# Designing a minibinder for a Vibrio ParB/Srx family protein

The target was a ParB/Srx family N-terminal domain-containing protein from Vibrio, or possibly one domain of it: SALLLTLLTTLSTSTWAVELTQVHQGEVISVTLSELKPTQPSVGYDQIYYKLGRYQHDAEKQFDEICEANGQKGVSKFDAQSQPAVATSFQCKEPVGTERQDMKTVVIAPNNQLYLTDGHHTFNTFWHMDGGGSAFPIHVLVDKDYRARST

The minibinder began as: NEQAEEFKKEIEELEDDIGKIVMAYKEDYDLIIFVRKDKDDGLWNVKLDNSDDEDIREKYKDKLVEENPISKTYIYRFDDIDDVKDFIDDIFQ

Modelled complex:
Amino acid sequence: SALLLTLLTTLSTSTWAVELTQVHQGEVISVTLSELKPTQPSVGYDQIYYKLGRYQHDAEKQFDEICEANGQKGVSKFDAQSQPAVATSFQCKEPVGTERQDMKTVVIAPNNQLYLTDGHHTFNTFWHMDGGGSAFPIHVLVDKDYRARST
Amino acid sequence: NEQAEEFKKEIEELEDDIGKIVMAYKEDYDLIIFVRKDKDDGLWNVKLDNSDDEDIREKYKDKLVEENPISKTYIYRFDDIDDVKDFIDDIFQ
């Protein structure tokens, strides 16, 4: 019993470090919104509220923007059971990462933190929307890996 | 300061690469500095993570647009690249 508790705590601490060590510049990676730190001021809430209002009246727009941010061009199919945070519950036009120019970008800093460098309004909207939140999954493009820079 | 001079050269290149970001890291204090020329309004955003310099905050309080003392995160906005360069020089003193 005590040995099982010790093993579980050890496994928990190692999981975090492994995912970042496998990431390279130029890769598309899956993250949750809470794993990203911003690089610009807190965004204007009028843009966020505008997007949220549009989602309330147009569910297709909501799924379309999620697909676009994942580099998938847009939504092709969804229904009343589709959930924004569950990728298997709707269909996008393209595979993840196909339209790299539409994807939001991050950099990896020397402290092993991911910093969002594009898409702050979009991701804040996804954070606050119904079906979103801090655990909302999204794909981002790693623009720069600064872990080798020590000066 | 050699690091400051190198970083200022990277910042100058952003005038030809609006919307892009450059980063400097002061290992001694684990200080991370991001600089970007905002493509929407042409102003300069400078973000400091892990900053613990009260003198910098007081000197540039009129440029400070966002702060979180718990995370030691501070964001400054400047109109002019020369003011950004002066800010960088002060940080690396």
């Amino acid at each position: 019993s005590a040995l099982l508790l010790t093993l579980l705590t050890t496994l928990s601490t190692s999981t975090w470090a492994v995912e970042l060590t496998q990431v390279h510049q130029g890769e598309v990676i899956s993250v949750t919104l809470s794993e990203l730190k911003p690089t610009q001021p807190s965004v204007g809430y009028d843009q966020i509220y505008y997007k949220l209002g549009r989602y309330q009246h147009d569910a297709e727009k909501q799924f379309d923007e999620i697909c676009e941010a994942n580099g998938q061009k847009g939504v092709s199919k969804f229904d009343a059971q589709s959930q924004p945070a569950v990728a298997t519950s709707f269909q996008c036009k393209e595979p993840v990462g196909t339209e790299r120019q539409d994807m939001k970008t991050v950099v990896i800093a020397p402290n092993n933190q991911l910093y969002l460098t594009d898409g702050h309004h979009t991701f804040n909207t996804f954070w606050h929307m119904d079906g979103g939140g801090s655990a909302f999954p999204i794909h981002v493009l790693v623009d720069k890996d600064y872990r080798a820079r020590s000066t | 300061n050699e690091q400051a001079e190198e970083f200022k050269k990277e910042i100058e290149e952003l005038e030809d690469d609006i919307g892009k970001i450059v980063m400097a890291y002061k290992e001694d204090y684990d200080l991370i500095i991001f600089v970007r020329k905002d493509k929407d309004d042409g102003l300069w955003n400078v973000k400091l993570d892990n900053s613990d310099d009260e003198d910098i905050r007081e000197k540039y309080k009129d440029k400070l647009v966002e702060e979180n003392p718990i995370s030691k995160t501070y964001i400054y906005r400047f109109d002019d690249i020369d003011d950004v360069k002066d800010f960088i020089d002060d940080i690396f003193q």

The site combined a target loop, Lys37 to Ser42, with a patch including Val107, Ala109, Pro110, Asn111, Tyr115 and Thr117. The target's tail, from Tyr146 onward, also took part. The binder met this surface mainly through its five strands. All structures and outcomes were computed, not measured by experiment. Each mutant was built on and compared with the baseline, the best design up to that point.

## The target's tail and threonines

The Q3W mutant was predicted to engage the target about as strongly as the baseline did. Gln3, in the binder's first helix, had only grazed target Thr151. Tryptophan rested against that residue, and binder Tyr25 gained a backbone hydrogen bond to it. These additions brought no clear benefit, so the swap was not kept.

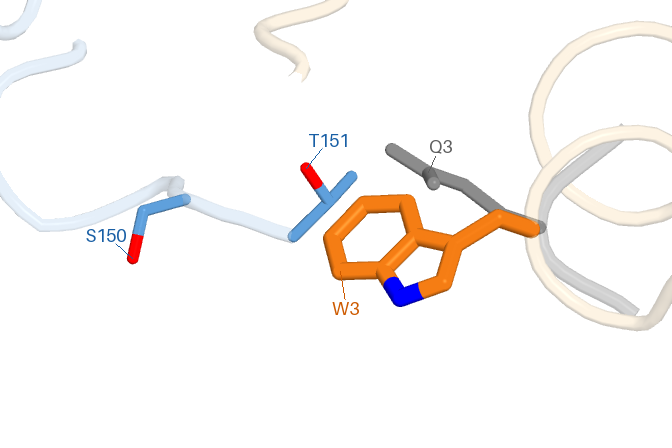
Q3W is shown with the old side chain in gray, the new one in orange, and target Ser150 and Thr151 in blue. Here and below, any dashes link polar atoms that lie close in one sampled model; only those that persist from model to model count as bonds in the text.

In the modelled complex, I21R bound less favorably than the baseline. Ile21, in a binder loop, had nestled against target Thr39 and Thr117. Arginine could not be placed reliably, but a long, charged chain plausibly suited this spot less than a compact hydrophobic one.

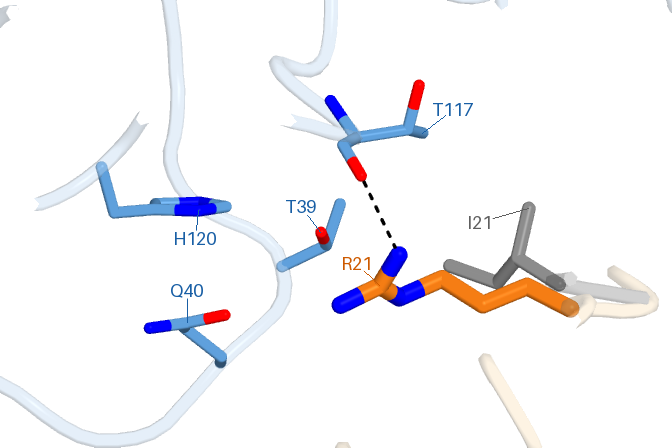
I21R is shown with target Thr39, Gln40, Thr117 and His120.

## The binder's sheet and first helix

Together, D49L, E66L and I75M pushed predicted binding downward. In the binder's sheet, Asp49 had formed a salt bridge with target Lys37 and a hydrogen bond with Tyr115. Binder Glu66 had hydrogen-bonded to target Ser42, and binder Ile75 had touched target Gln40 and Pro41. Leucine side chains cannot make such polar bonds, a possible cause, though the mutant's geometry was uncertain.

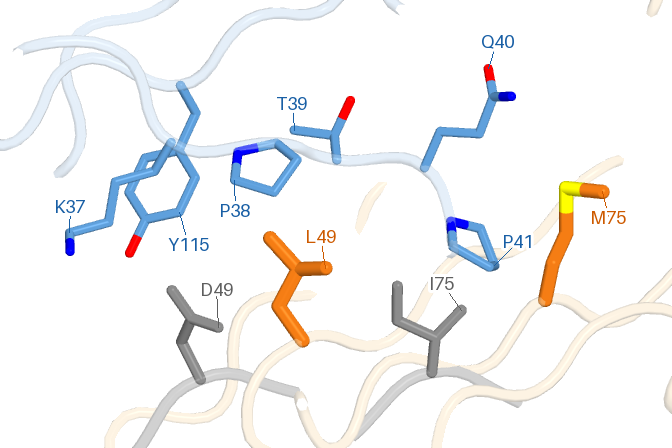
D49L and I75M appear with target Lys37 to Pro41 and Tyr115.

The E10W, M23F and V65F mutant was expected to engage the target less strongly than the baseline. Binder Glu10 had paired with target Arg149, binder Met23 had lain against target Pro110 and Tyr146, and binder Val65 had met target Pro41. The aromatic rings may have crowded the interface, but no dependable structure emerged to show it.

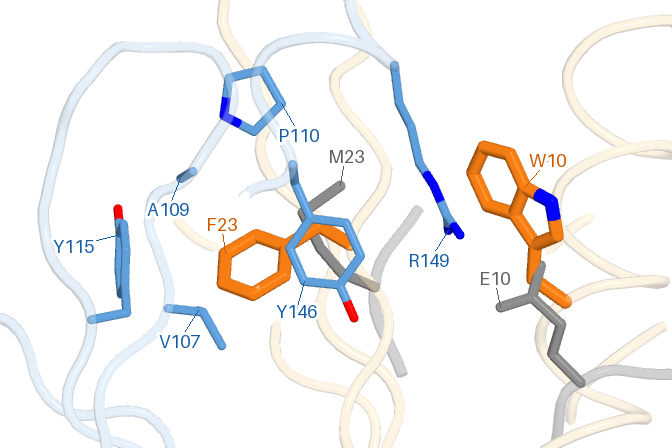
M23F and E10W appear with target residues including Pro110, Tyr146 and Arg149.

When modelled, the F34Y, R36M and R77I mutant bound less favorably than the baseline and had no well-defined placement. On the binder's second strand, Phe34 had covered target Thr39, Val107 and Tyr115, while Arg36 had hydrogen-bonded to target Thr39, Gln40 and the Thr117 backbone. Binder Arg77 had scarcely reached target Pro41, making the other swaps likelier causes.

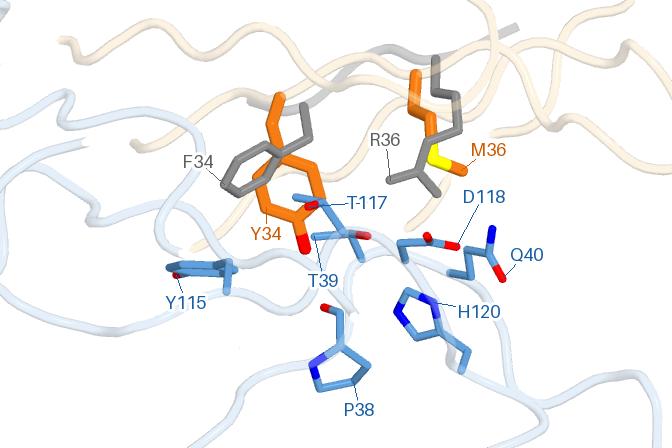
F34Y and R36M are shown among target residues including Thr39, Gln40, Tyr115 and Thr117.

E10Y lowered predicted binding. Tyrosine could not reproduce the salt bridge from the binder's first helix to target Arg149. Lost charge might explain both this result and the mutant containing E10W, although the ring's position remained unclear.

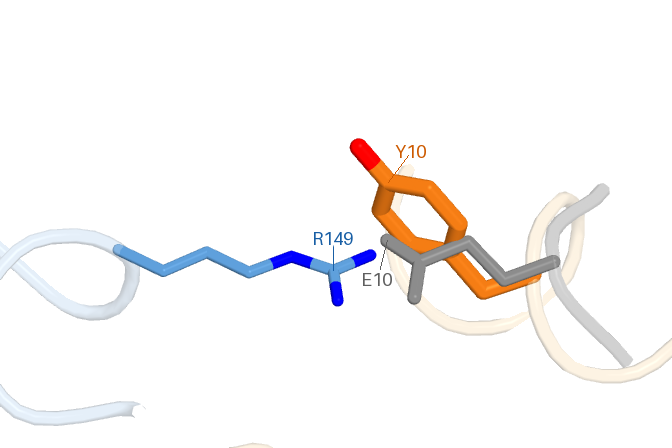
E10Y is shown with target Arg149.

## A binder loop near target Lys37

The S71E mutant was predicted to engage the target more strongly than the starting design, and it became the baseline. Neither serine nor glutamate held a steady target contact from this loop, and binder Lys47 stopped leaning on target Pro38. The contacts did not explain the gain.

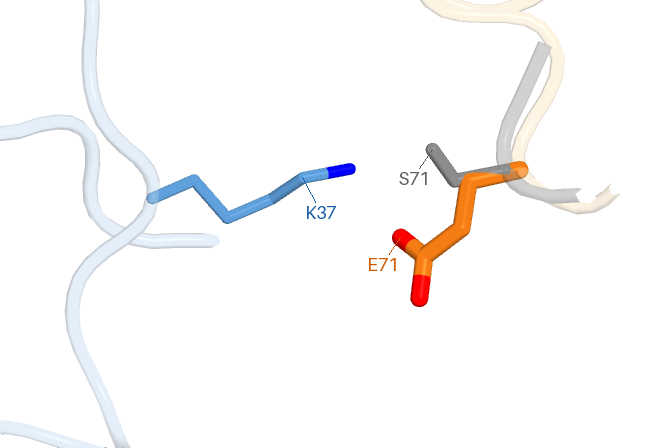
S71E is shown with target Lys37.

In the computed complex, E71M bound less favorably than the new baseline, so Glu71 stayed. Methionine had no trustworthy placement. Glutamate's advantage over both neutral residues might have reflected long-range attraction to target Lys37, but no lasting contact supported that idea.

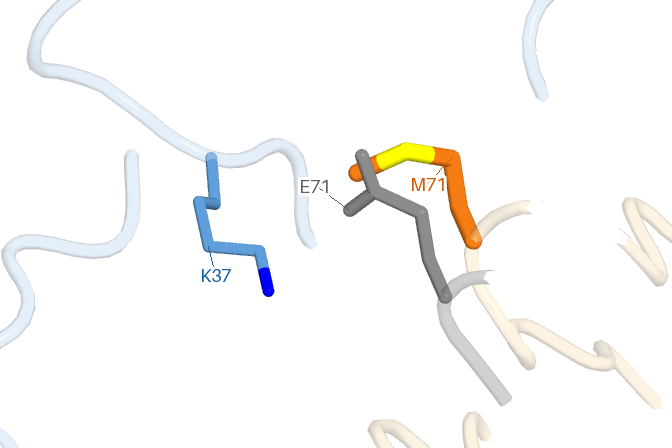
E71M is shown with target Lys37.

## The sheet's hydrophobic face

M23D, F34Y and D49Q together drove predicted binding sharply downward. The swaps put a charge where binder Met23 had met target Pro110 and Tyr146, added a hydroxyl to binder Phe34, and removed the charge that paired with target Lys37. Any of these could have hurt, and the new arrangement was too uncertain to interpret.

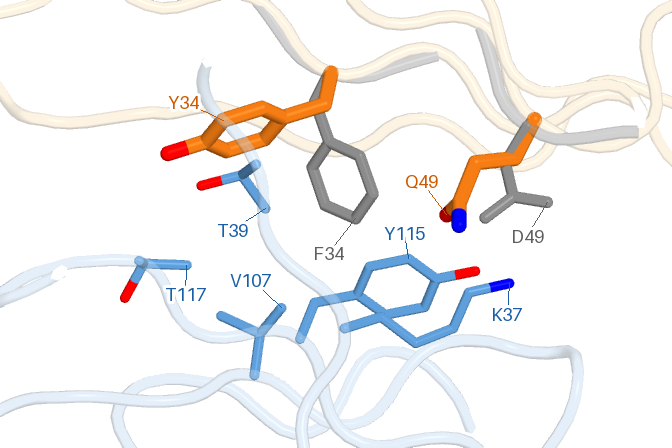
D49Q and F34Y, laid onto the earlier design's pose, appear with target Lys37, Thr39, Val107, Tyr115 and Thr117.

The V22I, F34I and I75K mutant was expected to hold the target less strongly than the baseline. Binder Ile22 merely brushed target Tyr146. Binder Ile34 missed target Val107, which the larger ring had reached, and binder Lys75 kept target Pro41 but lost Gln40. The salt bridge from binder Asp49 also disappeared. New contacts from binder Ile21 and Met23 apparently did not compensate.

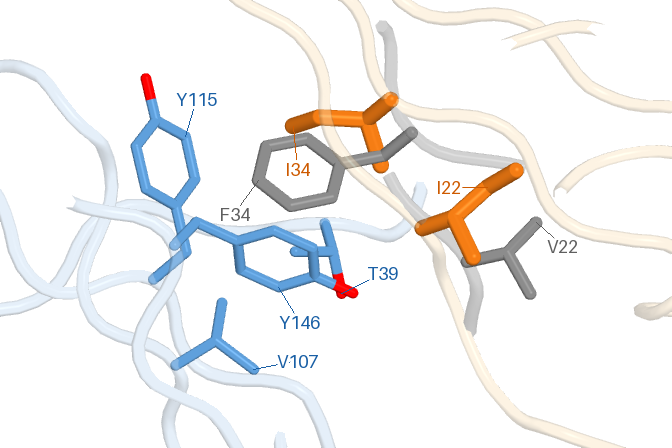
F34I and V22I appear with target Thr39, Val107, Tyr115 and Tyr146.

In the modelled complex, the I32V, I75F and V84A mutant bound far more favorably than the baseline and replaced it. Phe75, on the binder's fifth strand, reached target Thr39 as well as Gln40 and Pro41. The smaller binder Val32 kept target Tyr115 but released Asn111, which binder Tyr25 picked up, and binder Met23 gained target Ala109. Position 84, in the binder's third helix, had no steady target contact before or after. The ring's broader coverage was a plausible explanation, but no swap was tested alone.

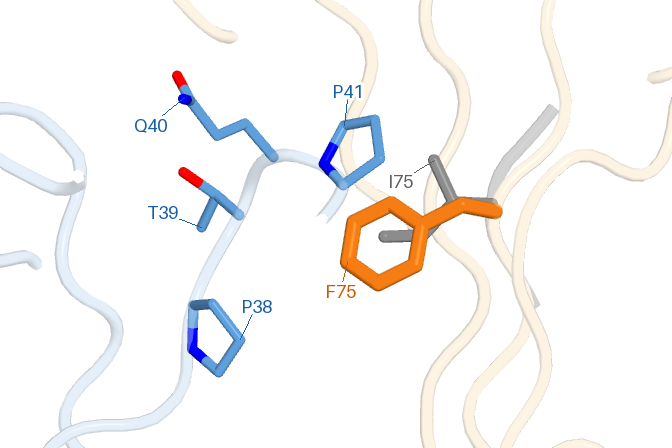
I75F is shown with target Pro38, Thr39, Gln40 and Pro41.

Y25R, F34A and E66R together cut predicted binding steeply. Binder Arg25 kept target Pro110 but lost Asn111, and binder Ala34 retained none of the ring's contacts. Binder Arg66 traded the hydrogen bonds to target Ser42 for bonding to the Pro41 backbone. A salt bridge appeared between binder Lys20 and target Asp143, but the one to target Lys37 vanished. Hollowing out the hydrophobic center probably contributed.

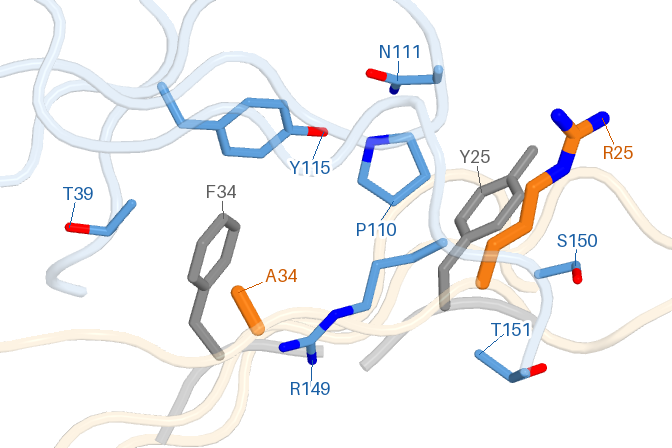
Y25R and F34A appear with target residues including Thr39, Pro110, Asn111 and Tyr115.

The D49N, E66I and F75I mutant was predicted to engage the target far less strongly than the baseline. Binder Asn49 still touched target Tyr115, but without the hydrogen bond or the bridge to Lys37. Binder Ile66 lost target Ser42, and binder Ile75 fell short of target Thr39. Polar bonding and surface coverage declined together, so their effects could not be separated.

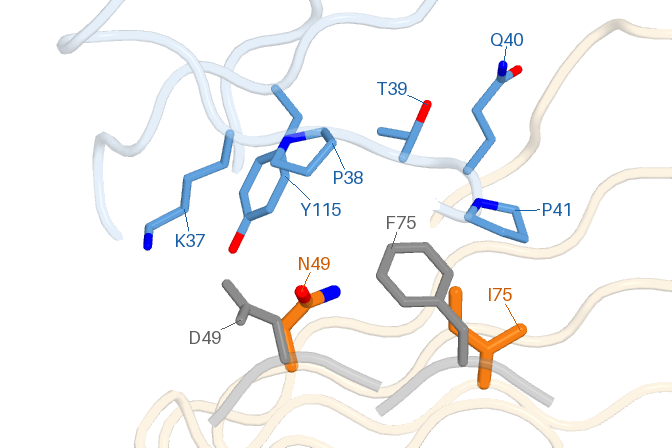
F75I and D49N appear with target Lys37 to Pro41 and Tyr115.

## The second strand and its neighbors

When modelled, Y29E bound more favorably than the baseline and was carried forward. Neither side chain in this binder loop touched the target consistently. Elsewhere, binder Val32 gained target Ala109, while binder Tyr25 lost target Asn111. The sheet may have settled differently, but the contacts left the cause open.

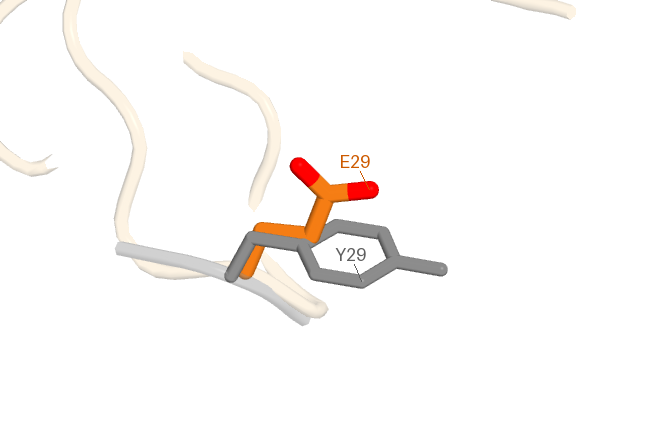
Y29E is shown with no target residue close enough to draw.

R36Y moved predicted binding downward. On the binder's second strand, tyrosine lay against target Gln40 but gave up arginine's hydrogen bonds to target Thr39, Gln40 and the Thr117 backbone. This single swap suggested that arginine's flexible reach and hydrogen-bond donors mattered more here than aromatic surface.

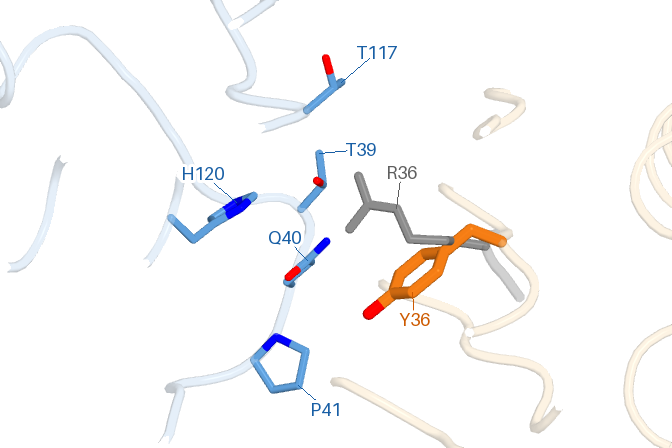
R36Y appears with target Thr39, Gln40, Pro41, Thr117 and His120.

The K47L mutant was expected to engage the target about as strongly as the baseline, and it was not adopted. On the binder's third strand, a hydrogen bond to the target Pro38 backbone gave way to nonpolar contact with Thr39, while binder Phe75 gained target Pro38. The trade seemed roughly even.

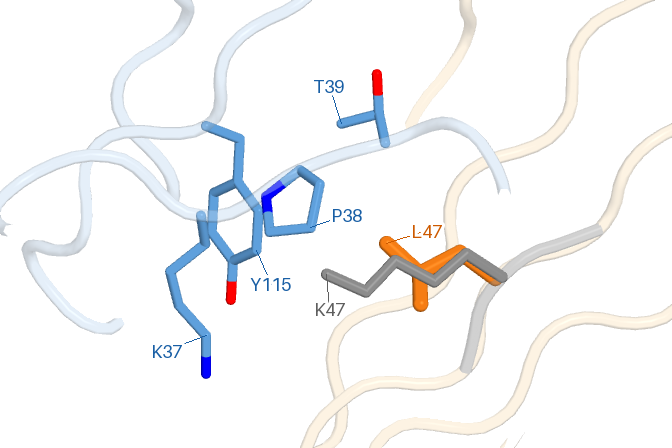
K47L appears with target Lys37, Pro38, Thr39 and Tyr115.

In the computed complex, V32M bound far less favorably than the baseline. Methionine kept target Ala109 but exchanged Tyr115 for Asn111. Along the same binder strand, Phe34 lost target Val107 and Arg36 lost its hydrogen bond to target Gln40. The longer chain probably disturbed a fit that short, branched valine and isoleucine both allowed.

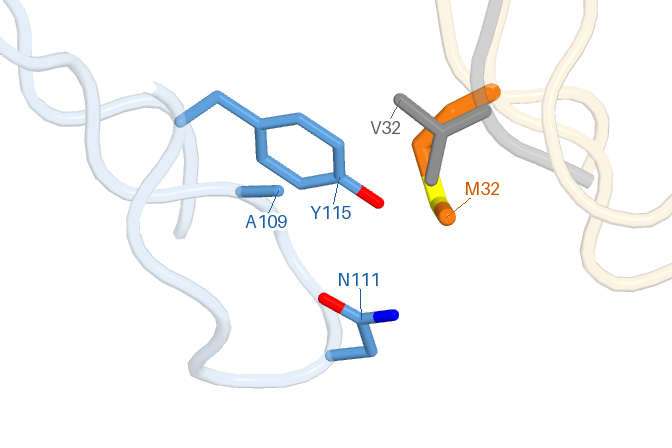
V32M appears with target Ala109, Asn111 and Tyr115.

K20D, K47L and E66D together left predicted binding essentially unchanged, and the baseline stood. Binder loop position 20 still lacked a steady partner, and binder Leu47 again met target Thr39. Binder Asp66 preserved the hydrogen bonds to target Ser42, suggesting that a shorter acid could serve. Binder Met23 lost target Ala109 and binder Arg36 lost its bond to target Gln40, with no evident net cost.

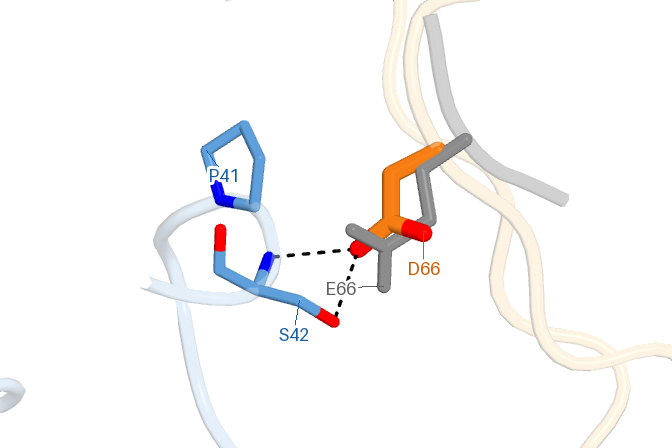
E66D appears with target Pro41 and Ser42.

## The interface as a whole

The best design carried Y29E, I32V, S71E, I75F and V84A. It had a confidently modelled interface and was predicted to bind far better than the starting design.

Its sequence was: NEQAEEFKKEIEELEDDIGKIVMAYKEDEDLVIFVRKDKDDGLWNVKLDNSDDEDIREKYKDKLVEENPIEKTYFYRFDDIDDAKDFIDDIFQ

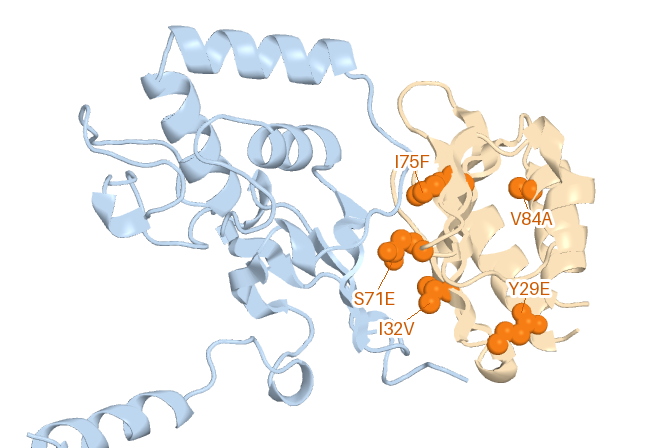
The final complex shows the target in pale blue, the binder in pale orange, and side chains that differ from the start as orange spheres.

The predictions favored a binder sheet with closely fitted hydrophobic side chains. Phe34 covered target Thr39, Val107 and Tyr115, small Val32 sat against target Ala109 and Tyr115, and Phe75 spanned target Thr39 to Pro41, although the evidence for both rings came from combined swaps. Binder Ile21, Met23 and Tyr25 extended this surface.

Around it, the favored binder kept specific polar partners: Arg36 for target Thr39, Gln40 and Thr117, Asp49 for target Lys37 and Tyr115, and an acid at position 66 for target Ser42. Glutamates at binder loop positions 29 and 71 helped without steady contacts, while positions 3 and 47 tolerated the swaps tried. The predictions argued against arginine at binder position 21, methionine at 32 or 71, tyrosine at 10 or 36, and combinations that replaced Phe34 or removed the charge of Asp49.